# Reading an Antibody Interface on a Dictyostelium Carrier Domain

A phenylalanine stands out on the surface of this target, exposed on a helix with greasy neighbors and acidic residues close by. An antibody that binds here has to cover the ring and also satisfy the charges around it. The target is a carrier domain-containing protein from Dictyostelium, possibly one domain of a longer chain. The binder is an antibody Fv, made of a VH and a VL chain.

Target sequence: MGKIDKSKNEEKLKKIIAKYLGTKIEKIELSTLITNTAETRPYGKLFELYAKIEKEFDIQVPVEDMDKIKTVLNCLNYINYHQEN

Starting design: VH: DVQLQESGPSLVKPSQTLSLTCSVTGDSITSGAWSWIRKFPGNRLEYMGYVAYGDKKAYNPSLKSRISITRDTSKNQYYLDLNSVTTEDTATYYCANLDYGYWGQGTLVTVSA VL: DIVLTQSPATLSVTPGNSVSLSCRASQSVGNNLHWYQQKSHESPRLLIKFATTLESGIPSRFSGSGSGTDFTLSINSVETEDFGMYFCQQDGNFRFTFGGGTKLEIK

This is the structural model for those sequences.
Amino acid sequence: MGKIDKSKNEEKLKKIIAKYLGTKIEKIELSTLITNTAETRPYGKLFELYAKIEKEFDIQVPVEDMDKIKTVLNCLNYINYHQEN
Amino acid sequence: DVQLQESGPSLVKPSQTLSLTCSVTGDSITSGAWSWIRKFPGNRLEYMGYVAYGDKKAYNPSLKSRISITRDTSKNQYYLDLNSVTTEDTATYYCANLDYGYWGQGTLVTVSA
Amino acid sequence: DIVLTQSPATLSVTPGNSVSLSCRASQSVGNNLHWYQQKSHESPRLLIKFATTLESGIPSRFSGSGSGTDFTLSINSVETEDFGMYFCQQDGNFRFTFGGGTKLEIK
């Protein structure tokens, strides 16, 4: 059982988000929105994004928690918390 | 061309379960969020809930104890089950994908003894 | 849940005049507010997405404005085919809701 590497989680997440938004990883900031934008609609694409995050980080994200996740930082904090617990 | 079509009974007795099917052609229901919406007499719309990619679901809290939305991706169909209906559940029921503005034609379901 | 309050409930207008319909959200939805039209015996039709973006195929006399909690649908020079119900719908969270609707009718 290895120690959670939060720096590697950030890098992995930014790569996923960059691909999802169709942009360069360098343009992804912790404040970047991942919901409620033209790039995240249709909502079906957003659910596919969460499925990839669940698989990559081995976590579960129920729909009721998705309202808490609006930015890259929110998502990263969610990942780090649920990998520790 | 994407088409959604509701099917099921037009008359249901109080206390029974209302069960509807949405058949989708022209697109796969595997991706996206696939909704049920109803219109009451008096023209008020109510969002009932959806089933989405990865079997993610959300239900209107006022219906949560009575509603189930499921899907069968091999048939490209998704379903509404509404338990313990009353005359207040009389409405036109629509299946829809709001991401793209796809709507079925709607089916009137009357709940009457 | 986010409550959408539409006003007025009924709006009577002579064709050729312009109207504005209001939708107010109980909490901010950002620009995640969409407008639908429903005519008698038809399914709802998307008019405006993301508060201000006209859907393809919708006449330019329709426009939307607002953000956050206060939104307006405007119809410039109402035509006879515009009569019917108008609904706002929000997806600012994962529990989507509709407003109560505004009926646009001929004066």

Residues are counted sequentially along each chain. The phenylalanine is Phe47. In the starting design, VH Tyr50, Ala52, Tyr53 and Lys56 all pack on it, as does VL Phe94. VH Lys56 also forms a salt bridge with the target's Glu54, and VL Asp91 forms one with its Arg41. All of this is computed: the structures are models, and each outcome below is a predicted change in binding, not a measured one.

## VH L98I

VH L98I / the carrier domain: no effect, by prediction. VH Leu98 sits in CDR-H3 and only grazes the target's Arg41, and Ile98 does the same. The two side chains are equally greasy and similar in size, which probably explains the result. The starting design remains the reference.

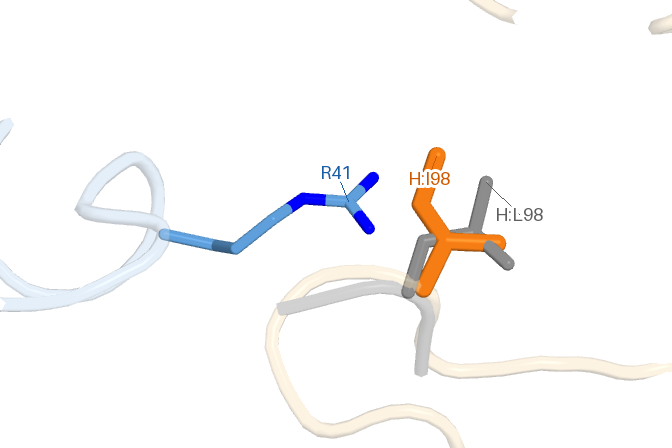
VH L98I near the target's Arg41, with the old side chain in gray, the new one in orange and the target residue in blue. Here and below, any dashes link polar atoms that lie close in one sampled model; only those that persist from model to model count as bonds in the text.

## VH G54K with VH K57T

The predicted outcome of G54K and K57T together for engagement of the target is an improvement, and the pair is carried forward. Both lie in CDR-H2. Gly54 has no steady contact, whereas Lys54 forms a salt bridge with the target's Glu54. Residue 57 merely brushes Val63 before and after. The new pairing of opposite charges likely helps, though the mutations are not tested apart.

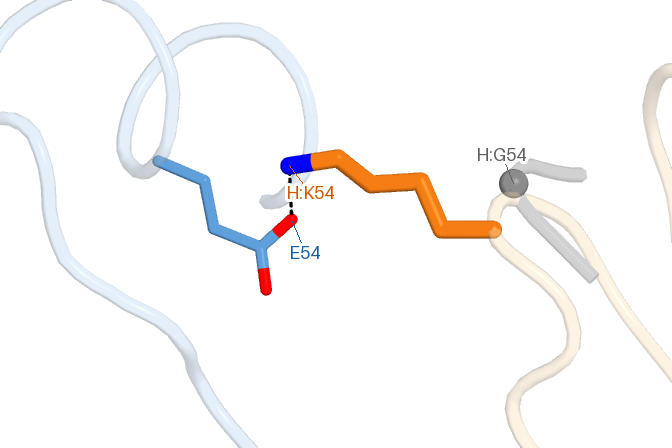
VH G54K beside the target's Glu54.

## VH Y50R with VL F96A

Consider Y50R in CDR-H2 and F96A in CDR-L3. Relative to the best design so far, the predicted affinity is greatly lowered, so neither is kept. VH Tyr50 packs on the target's Phe47 and VL Phe96 on its Tyr43; the model places neither replacement with confidence. Losing two aromatic side chains at once plausibly hurts, but the share of each is unknown.

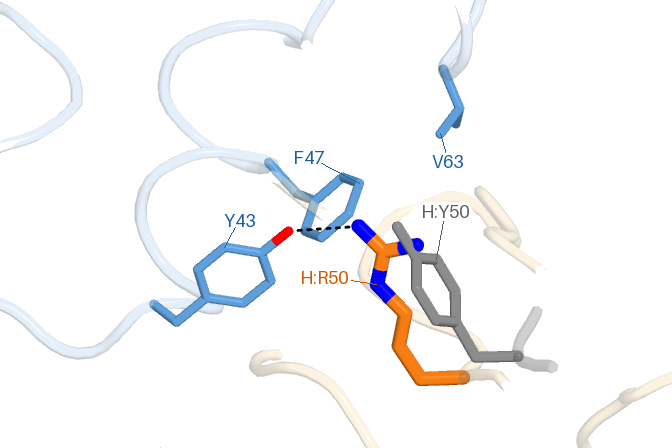
VH Y50R, with the target's Tyr43, Phe47 and Val63.

## VH A52I

The VH A52I substitution is predicted to enhance affinity for the target, and it joins the best design so far. Residue 52, in CDR-H2, packs on the target's Phe47 both as alanine and as isoleucine. The larger side chain offers more nonpolar surface to the ring, which may be the source of the gain.

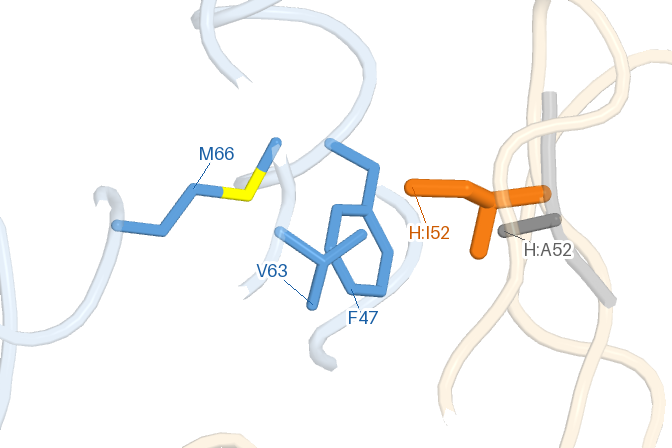
VH A52I, with the target's Phe47, Val63 and Met66.

## VL N93Y with VL F94P

VL N93Y plus F94P / the carrier domain: no effect predicted, and the reference is unchanged. Both residues are in CDR-L3. Residue 93 stays peripheral. Phe94 packs on the target's Tyr43, Leu46, Phe47, Met66 and Asp67, with a backbone hydrogen bond to Asp67; Pro94 keeps only packing on Asp67. So much lost contact would suggest a penalty, and the contacts do not explain why none is predicted.

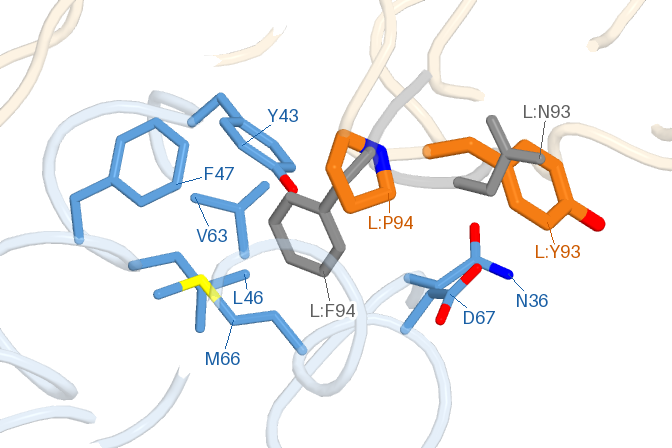
VL N93Y and F94P, with target residues including Tyr43, Phe47 and Asp67.

## VH D99E

The predicted outcome of VH D99E for engagement of the target is essentially no change, and Asp99 stays. This CDR-H3 residue packs on the target's Pro42 and Tyr43, and its side chain hydrogen-bonds to the backbone of Tyr43 and Gly44. Glu99 keeps the packing and the bond to Gly44, but reaches Tyr43 through its own backbone instead. The acidic charge is the same, which fits the flat result.

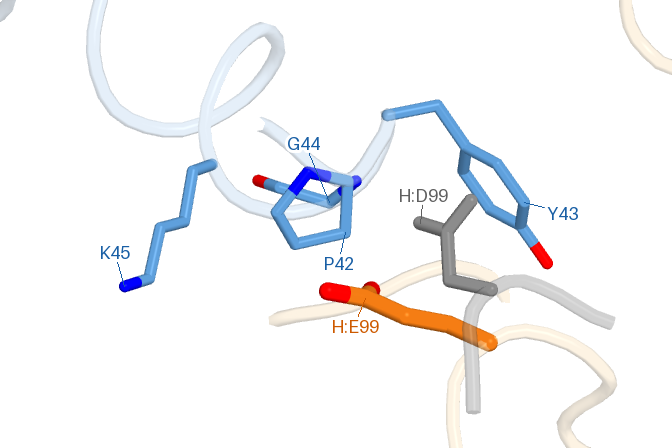
VH D99E, with the target's Pro42, Tyr43, Gly44 and Lys45.

## VH S31P with VL F96Y

Consider VH S31P in CDR-H1 and VL F96Y in CDR-L3. Relative to the best design so far, predicted affinity is neither raised nor lowered to any clear degree, and the pair is set aside. Pro31 still packs on the target's Glu48 but loses serine's hydrogen bond to it. Tyr96 packs on the target's Tyr43 as Phe96 does, so an aromatic ring is present either way.

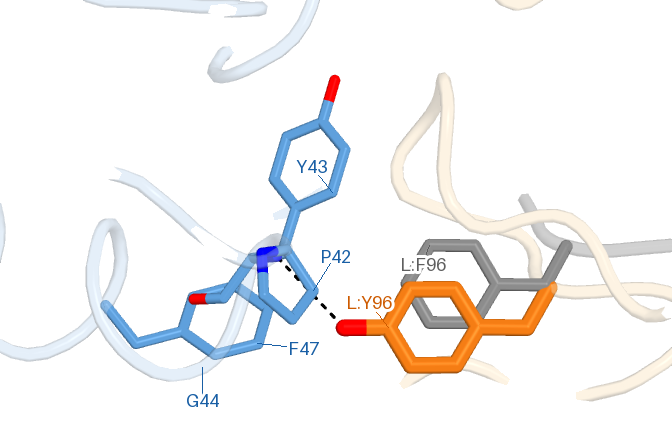
VL F96Y, with the target's Pro42, Tyr43, Gly44 and Phe47.

## VL G92K

The VL G92K substitution is predicted to be roughly neutral with respect to affinity for the target, and Gly92 is retained. In CDR-L3, Gly92 lightly touches the target's Asn36 and Tyr43; Lys92 touches only Asn36. The new charge finds no partner, so little change is unsurprising.

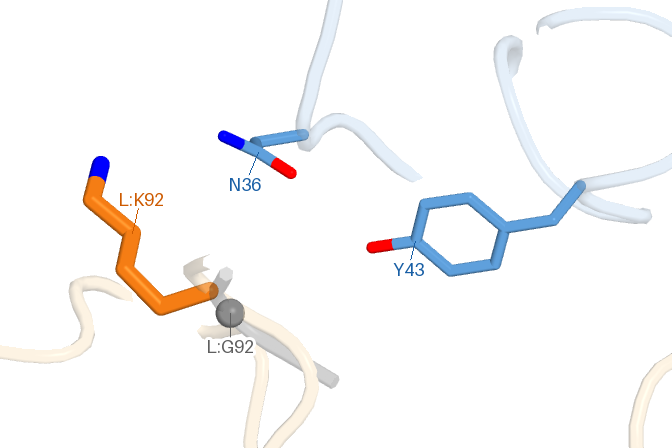
VL G92K, with the target's Asn36 and Tyr43.

## VL F94L

VL F94L / the carrier domain: favorable, by prediction, and the mutation is carried forward. Leu94 keeps the packing on the target's Tyr43, Phe47, Met66 and Asp67, and the backbone hydrogen bond to Asp67. It gives up Leu46 and gains Val63. A smaller nonpolar side chain may simply suit this greasy patch better than a phenyl ring.

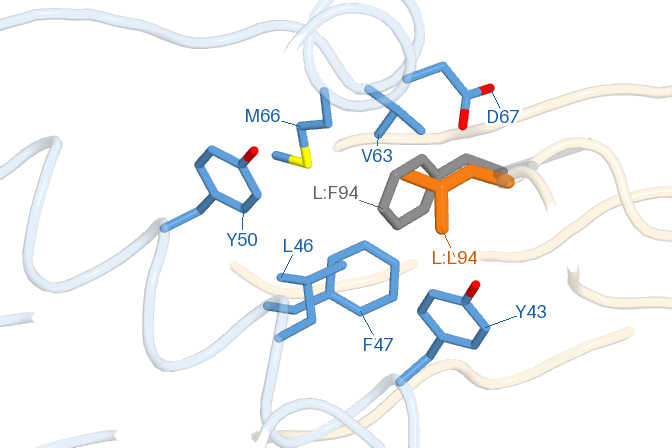
VL F94L, with target residues including Tyr43, Phe47, Val63 and Met66.

## VH D99Q

The predicted outcome of VH D99Q for engagement of the target is about no change, and Asp99 stays once more. Gln99 still packs on the target's Tyr43, but the packing on Pro42 and the hydrogen bonds to the backbone of Tyr43 and Gly44 disappear. The contacts alone would suggest a loss, so they do not account for this result.

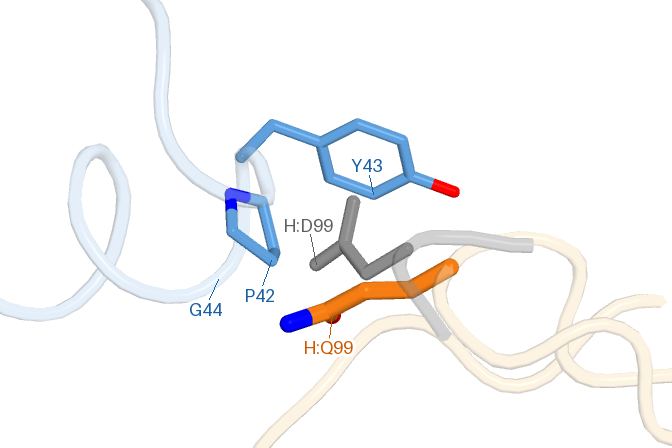
VH D99Q, with the target's Pro42, Tyr43 and Gly44.

## VH Y53F with VH D99E and VH G101D

Consider Y53F in CDR-H2 with D99E and G101D in CDR-H3. Relative to the best design so far, predicted affinity is raised, and all three are carried forward. Phe53 keeps every packing contact of Tyr53, on the target's Phe47, Tyr50, Ala51, Glu54 and Met66, but loses the hydrogen bonds to Glu54 and the backbone of Ala51. Glu99 holds Tyr43, and residue 101 has no steady target contact. Elsewhere, VL Asn31 now engages Thr40. Which mutation matters most is unresolved.

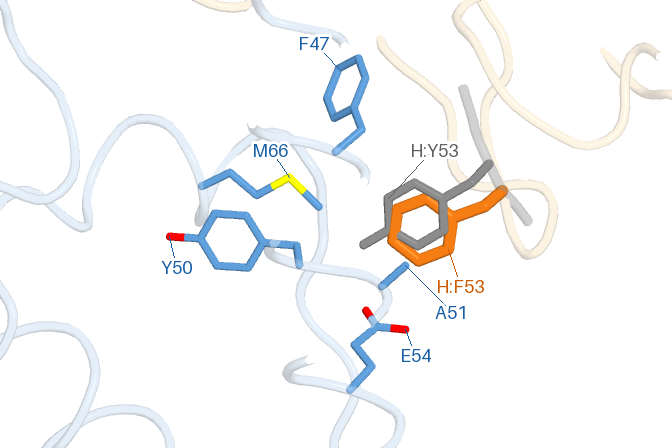
VH Y53F, with the target's Phe47, Tyr50, Ala51, Glu54 and Met66.

## VH F53Y with VL L94F

The F53Y and L94F substitutions together are predicted to reduce affinity for the target, so Phe53 and Leu94 stay. Tyr53 regains a hydrogen bond to the target's Glu54, and Phe94 matches every listed contact of Leu94. The contact list therefore shows no loss. The bulk of Phe94 may be part of the problem, as leucine is favored over it when that exchange is made alone.

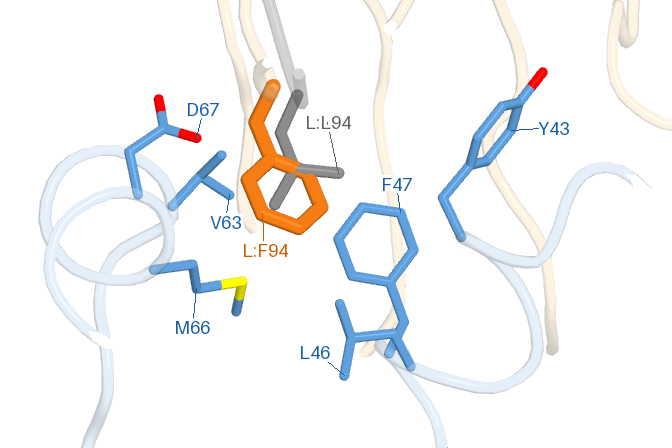
VL L94F, with target residues including Phe47, Val63, Met66 and Asp67.

## VH K56V

VH K56V / the carrier domain: strongly unfavorable, by prediction, and Lys56 is kept. In CDR-H2, Lys56 forms a salt bridge with the target's Glu54 and hydrogen bonds to Gln60 and the backbone of Val61. Val56 is not placed with confidence. Valine has neither charge nor polar group, so it cannot replace those interactions, a likely reason for the large drop.

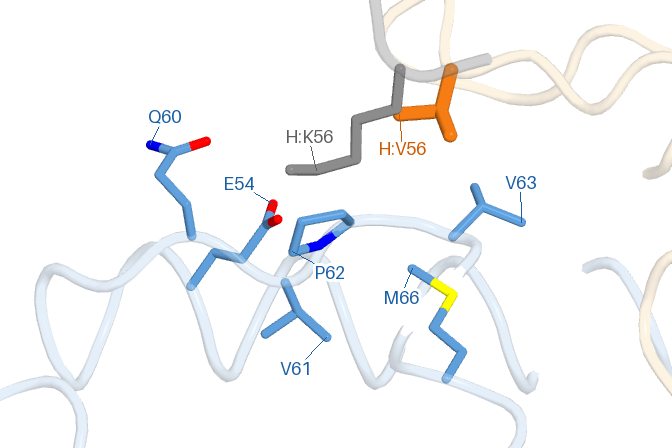
VH K56V, with target residues including Glu54, Gln60 and Val61.

## VH F53Y with VH K54N and VL L94F

The predicted outcome of F53Y, K54N and L94F together for engagement of the target is a loss, and none is adopted. Tyr53 again gains a hydrogen bond to the target's Glu54, and Phe94 again keeps leucine's contacts. Asn54, however, only skims Glu54 where Lys54 forms a salt bridge. Asparagine is uncharged, which may contribute, but the three effects cannot be separated.

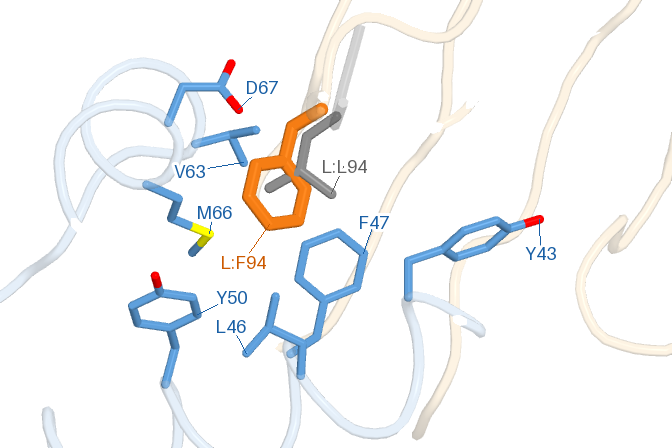
VL L94F, made here with VH F53Y and K54N, with target residues including Phe47, Tyr50 and Met66.

## VL L94N

Consider VL L94N. Relative to the best design so far, predicted affinity is greatly lowered, and Leu94 stays. Asn94 still packs on the target's Phe47, Val63 and Asp67, and adds a side-chain hydrogen bond to Asp67, but it loses Leu46 and Met66. A polar side chain probably fits poorly among these nonpolar neighbors, even with an extra hydrogen bond.

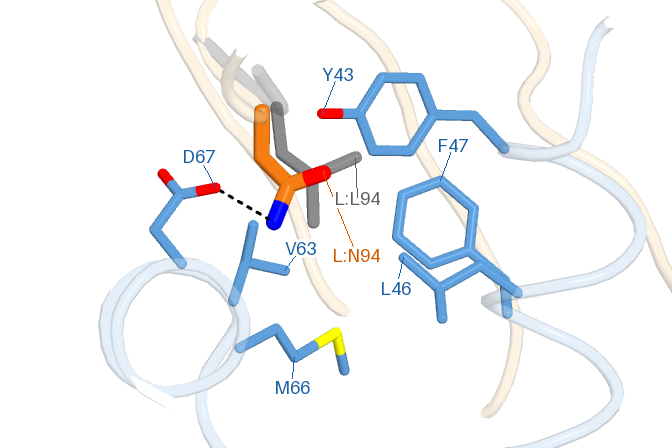
VL L94N, with target residues including Leu46, Phe47, Met66 and Asp67.

## VH F53S with VL F50D

The VH F53S and VL F50D substitutions together are predicted to reduce affinity for the target severely, and both are dropped. Phe53 packs on five target residues, Phe47 among them, and VL Phe50, in CDR-L2, packs on Thr40. Neither Ser53 nor Asp50 makes a steady contact. Swapping two large aromatics for small polar or charged side chains likely costs nonpolar contact, though the split between them is unknown.

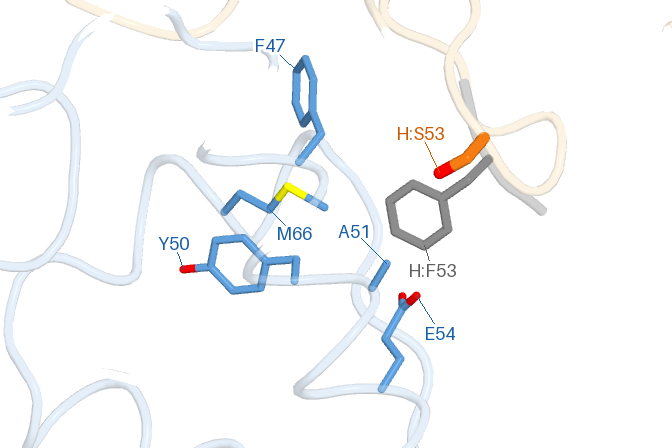
VH F53S, with the target's Phe47, Tyr50, Ala51, Glu54 and Met66.

## VH Y50W with VH K54L and VL V29H

VH Y50W and K54L plus VL V29H / the carrier domain: strongly unfavorable, by prediction, and the reference stands. Trp50 still packs on the target's Phe47. Leu54 barely reaches Glu54, and its uncharged side chain cannot form lysine's salt bridge. VL residue 29, in CDR-L1, goes from a light touch on Thr37 to no steady contact. The lost salt bridge is a plausible factor, but not an isolated one.

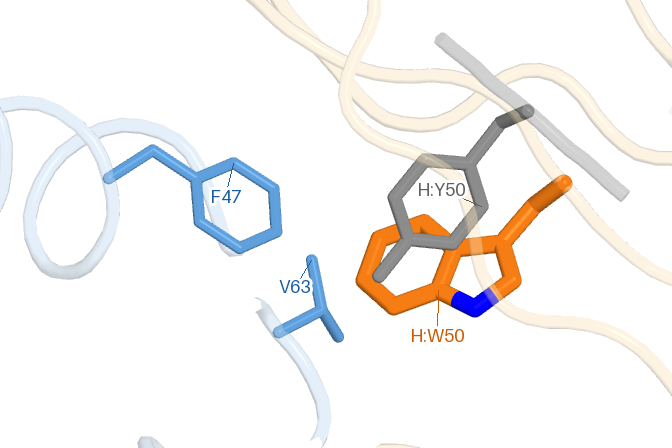
VH Y50W, with the target's Phe47 and Val63.

## VL L94W

The predicted outcome of VL L94W for engagement of the target is a loss, and Leu94 remains. Trp94 keeps the backbone hydrogen bond to the target's Asp67 and adds one to Tyr43, but its packing on Leu46, Phe47 and Met66 is gone, and the whole modelled pose shifts. The side chain is probably too large for the space leucine fills.

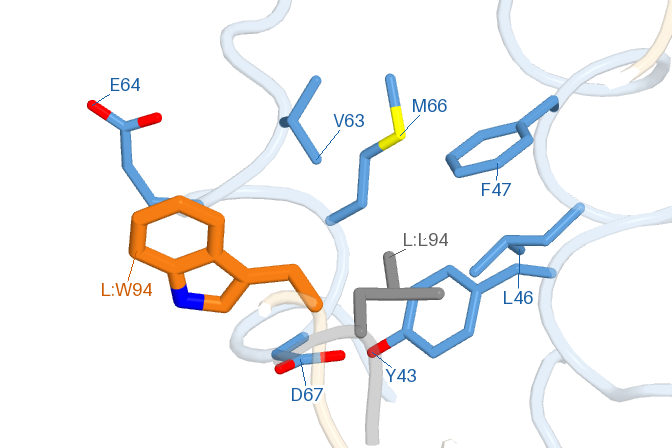
VL L94W, with target residues including Phe47, Val63, Glu64 and Asp67.

## The best design overall

The best design is the one that took in VH Y53F, D99E and G101D. It also carries VH A52I, G54K and K57T, and VL F94L. Its predicted binding is far better than that of the starting design.

Final design: VH: DVQLQESGPSLVKPSQTLSLTCSVTGDSITSGAWSWIRKFPGNRLEYMGYVIFKDKTAYNPSLKSRISITRDTSKNQYYLDLNSVTTEDTATYYCANLEYDYWGQGTLVTVSA VL: DIVLTQSPATLSVTPGNSVSLSCRASQSVGNNLHWYQQKSHESPRLLIKFATTLESGIPSRFSGSGSGTDFTLSINSVETEDFGMYFCQQDGNLRFTFGGGTKLEIK

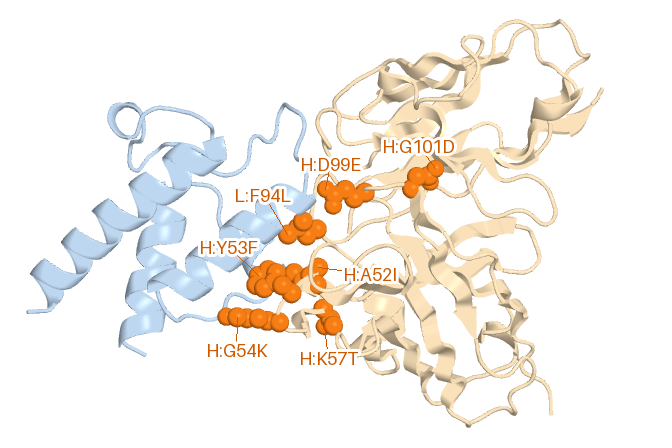
The whole final complex, with the target in pale blue, the binder in pale orange and the side chains that differ from the start as orange spheres.

## What this target wants from a binder

The predictions favor a nonpolar cover over the target's Phe47, with positive charge beside it. CDR-H2 carries much of this. At VH 52, isoleucine is preferred to alanine in a direct comparison. At VH 53, a large aromatic looks right: phenylalanine belongs to the best design, and serine appears only in a severe loss shared with VL F50D. VH Tyr50 is worth keeping, although arginine and tryptophan were each tried only alongside other mutations.

The charge comes from lysines facing the target's Glu54. VH Lys56 has the clearest support, since valine alone is predicted to be very costly. Lys54 is supported less directly: it arrives with K57T, and its replacements by asparagine and leucine fall within losing combinations.

In the light chain, VL 94 asks for a mid-sized nonpolar side chain. Leucine is predicted to be better than phenylalanine, tryptophan and asparagine, each in a single exchange. Proline, tried with N93Y, merely matches phenylalanine. VL 96 accepts phenylalanine or tyrosine against the target's Tyr43.

Other places are forgiving. VH 98 takes leucine or isoleucine, VL 92 takes glycine or lysine, and VH 99 takes aspartate, glutamate or glutamine with little predicted change when swapped alone. What the predictions advise against is removing the lysine at VH 56, or placing a polar or oversized side chain at VL 94. An added hydrogen bond does not reliably make up for a poor fit in the greasy patch.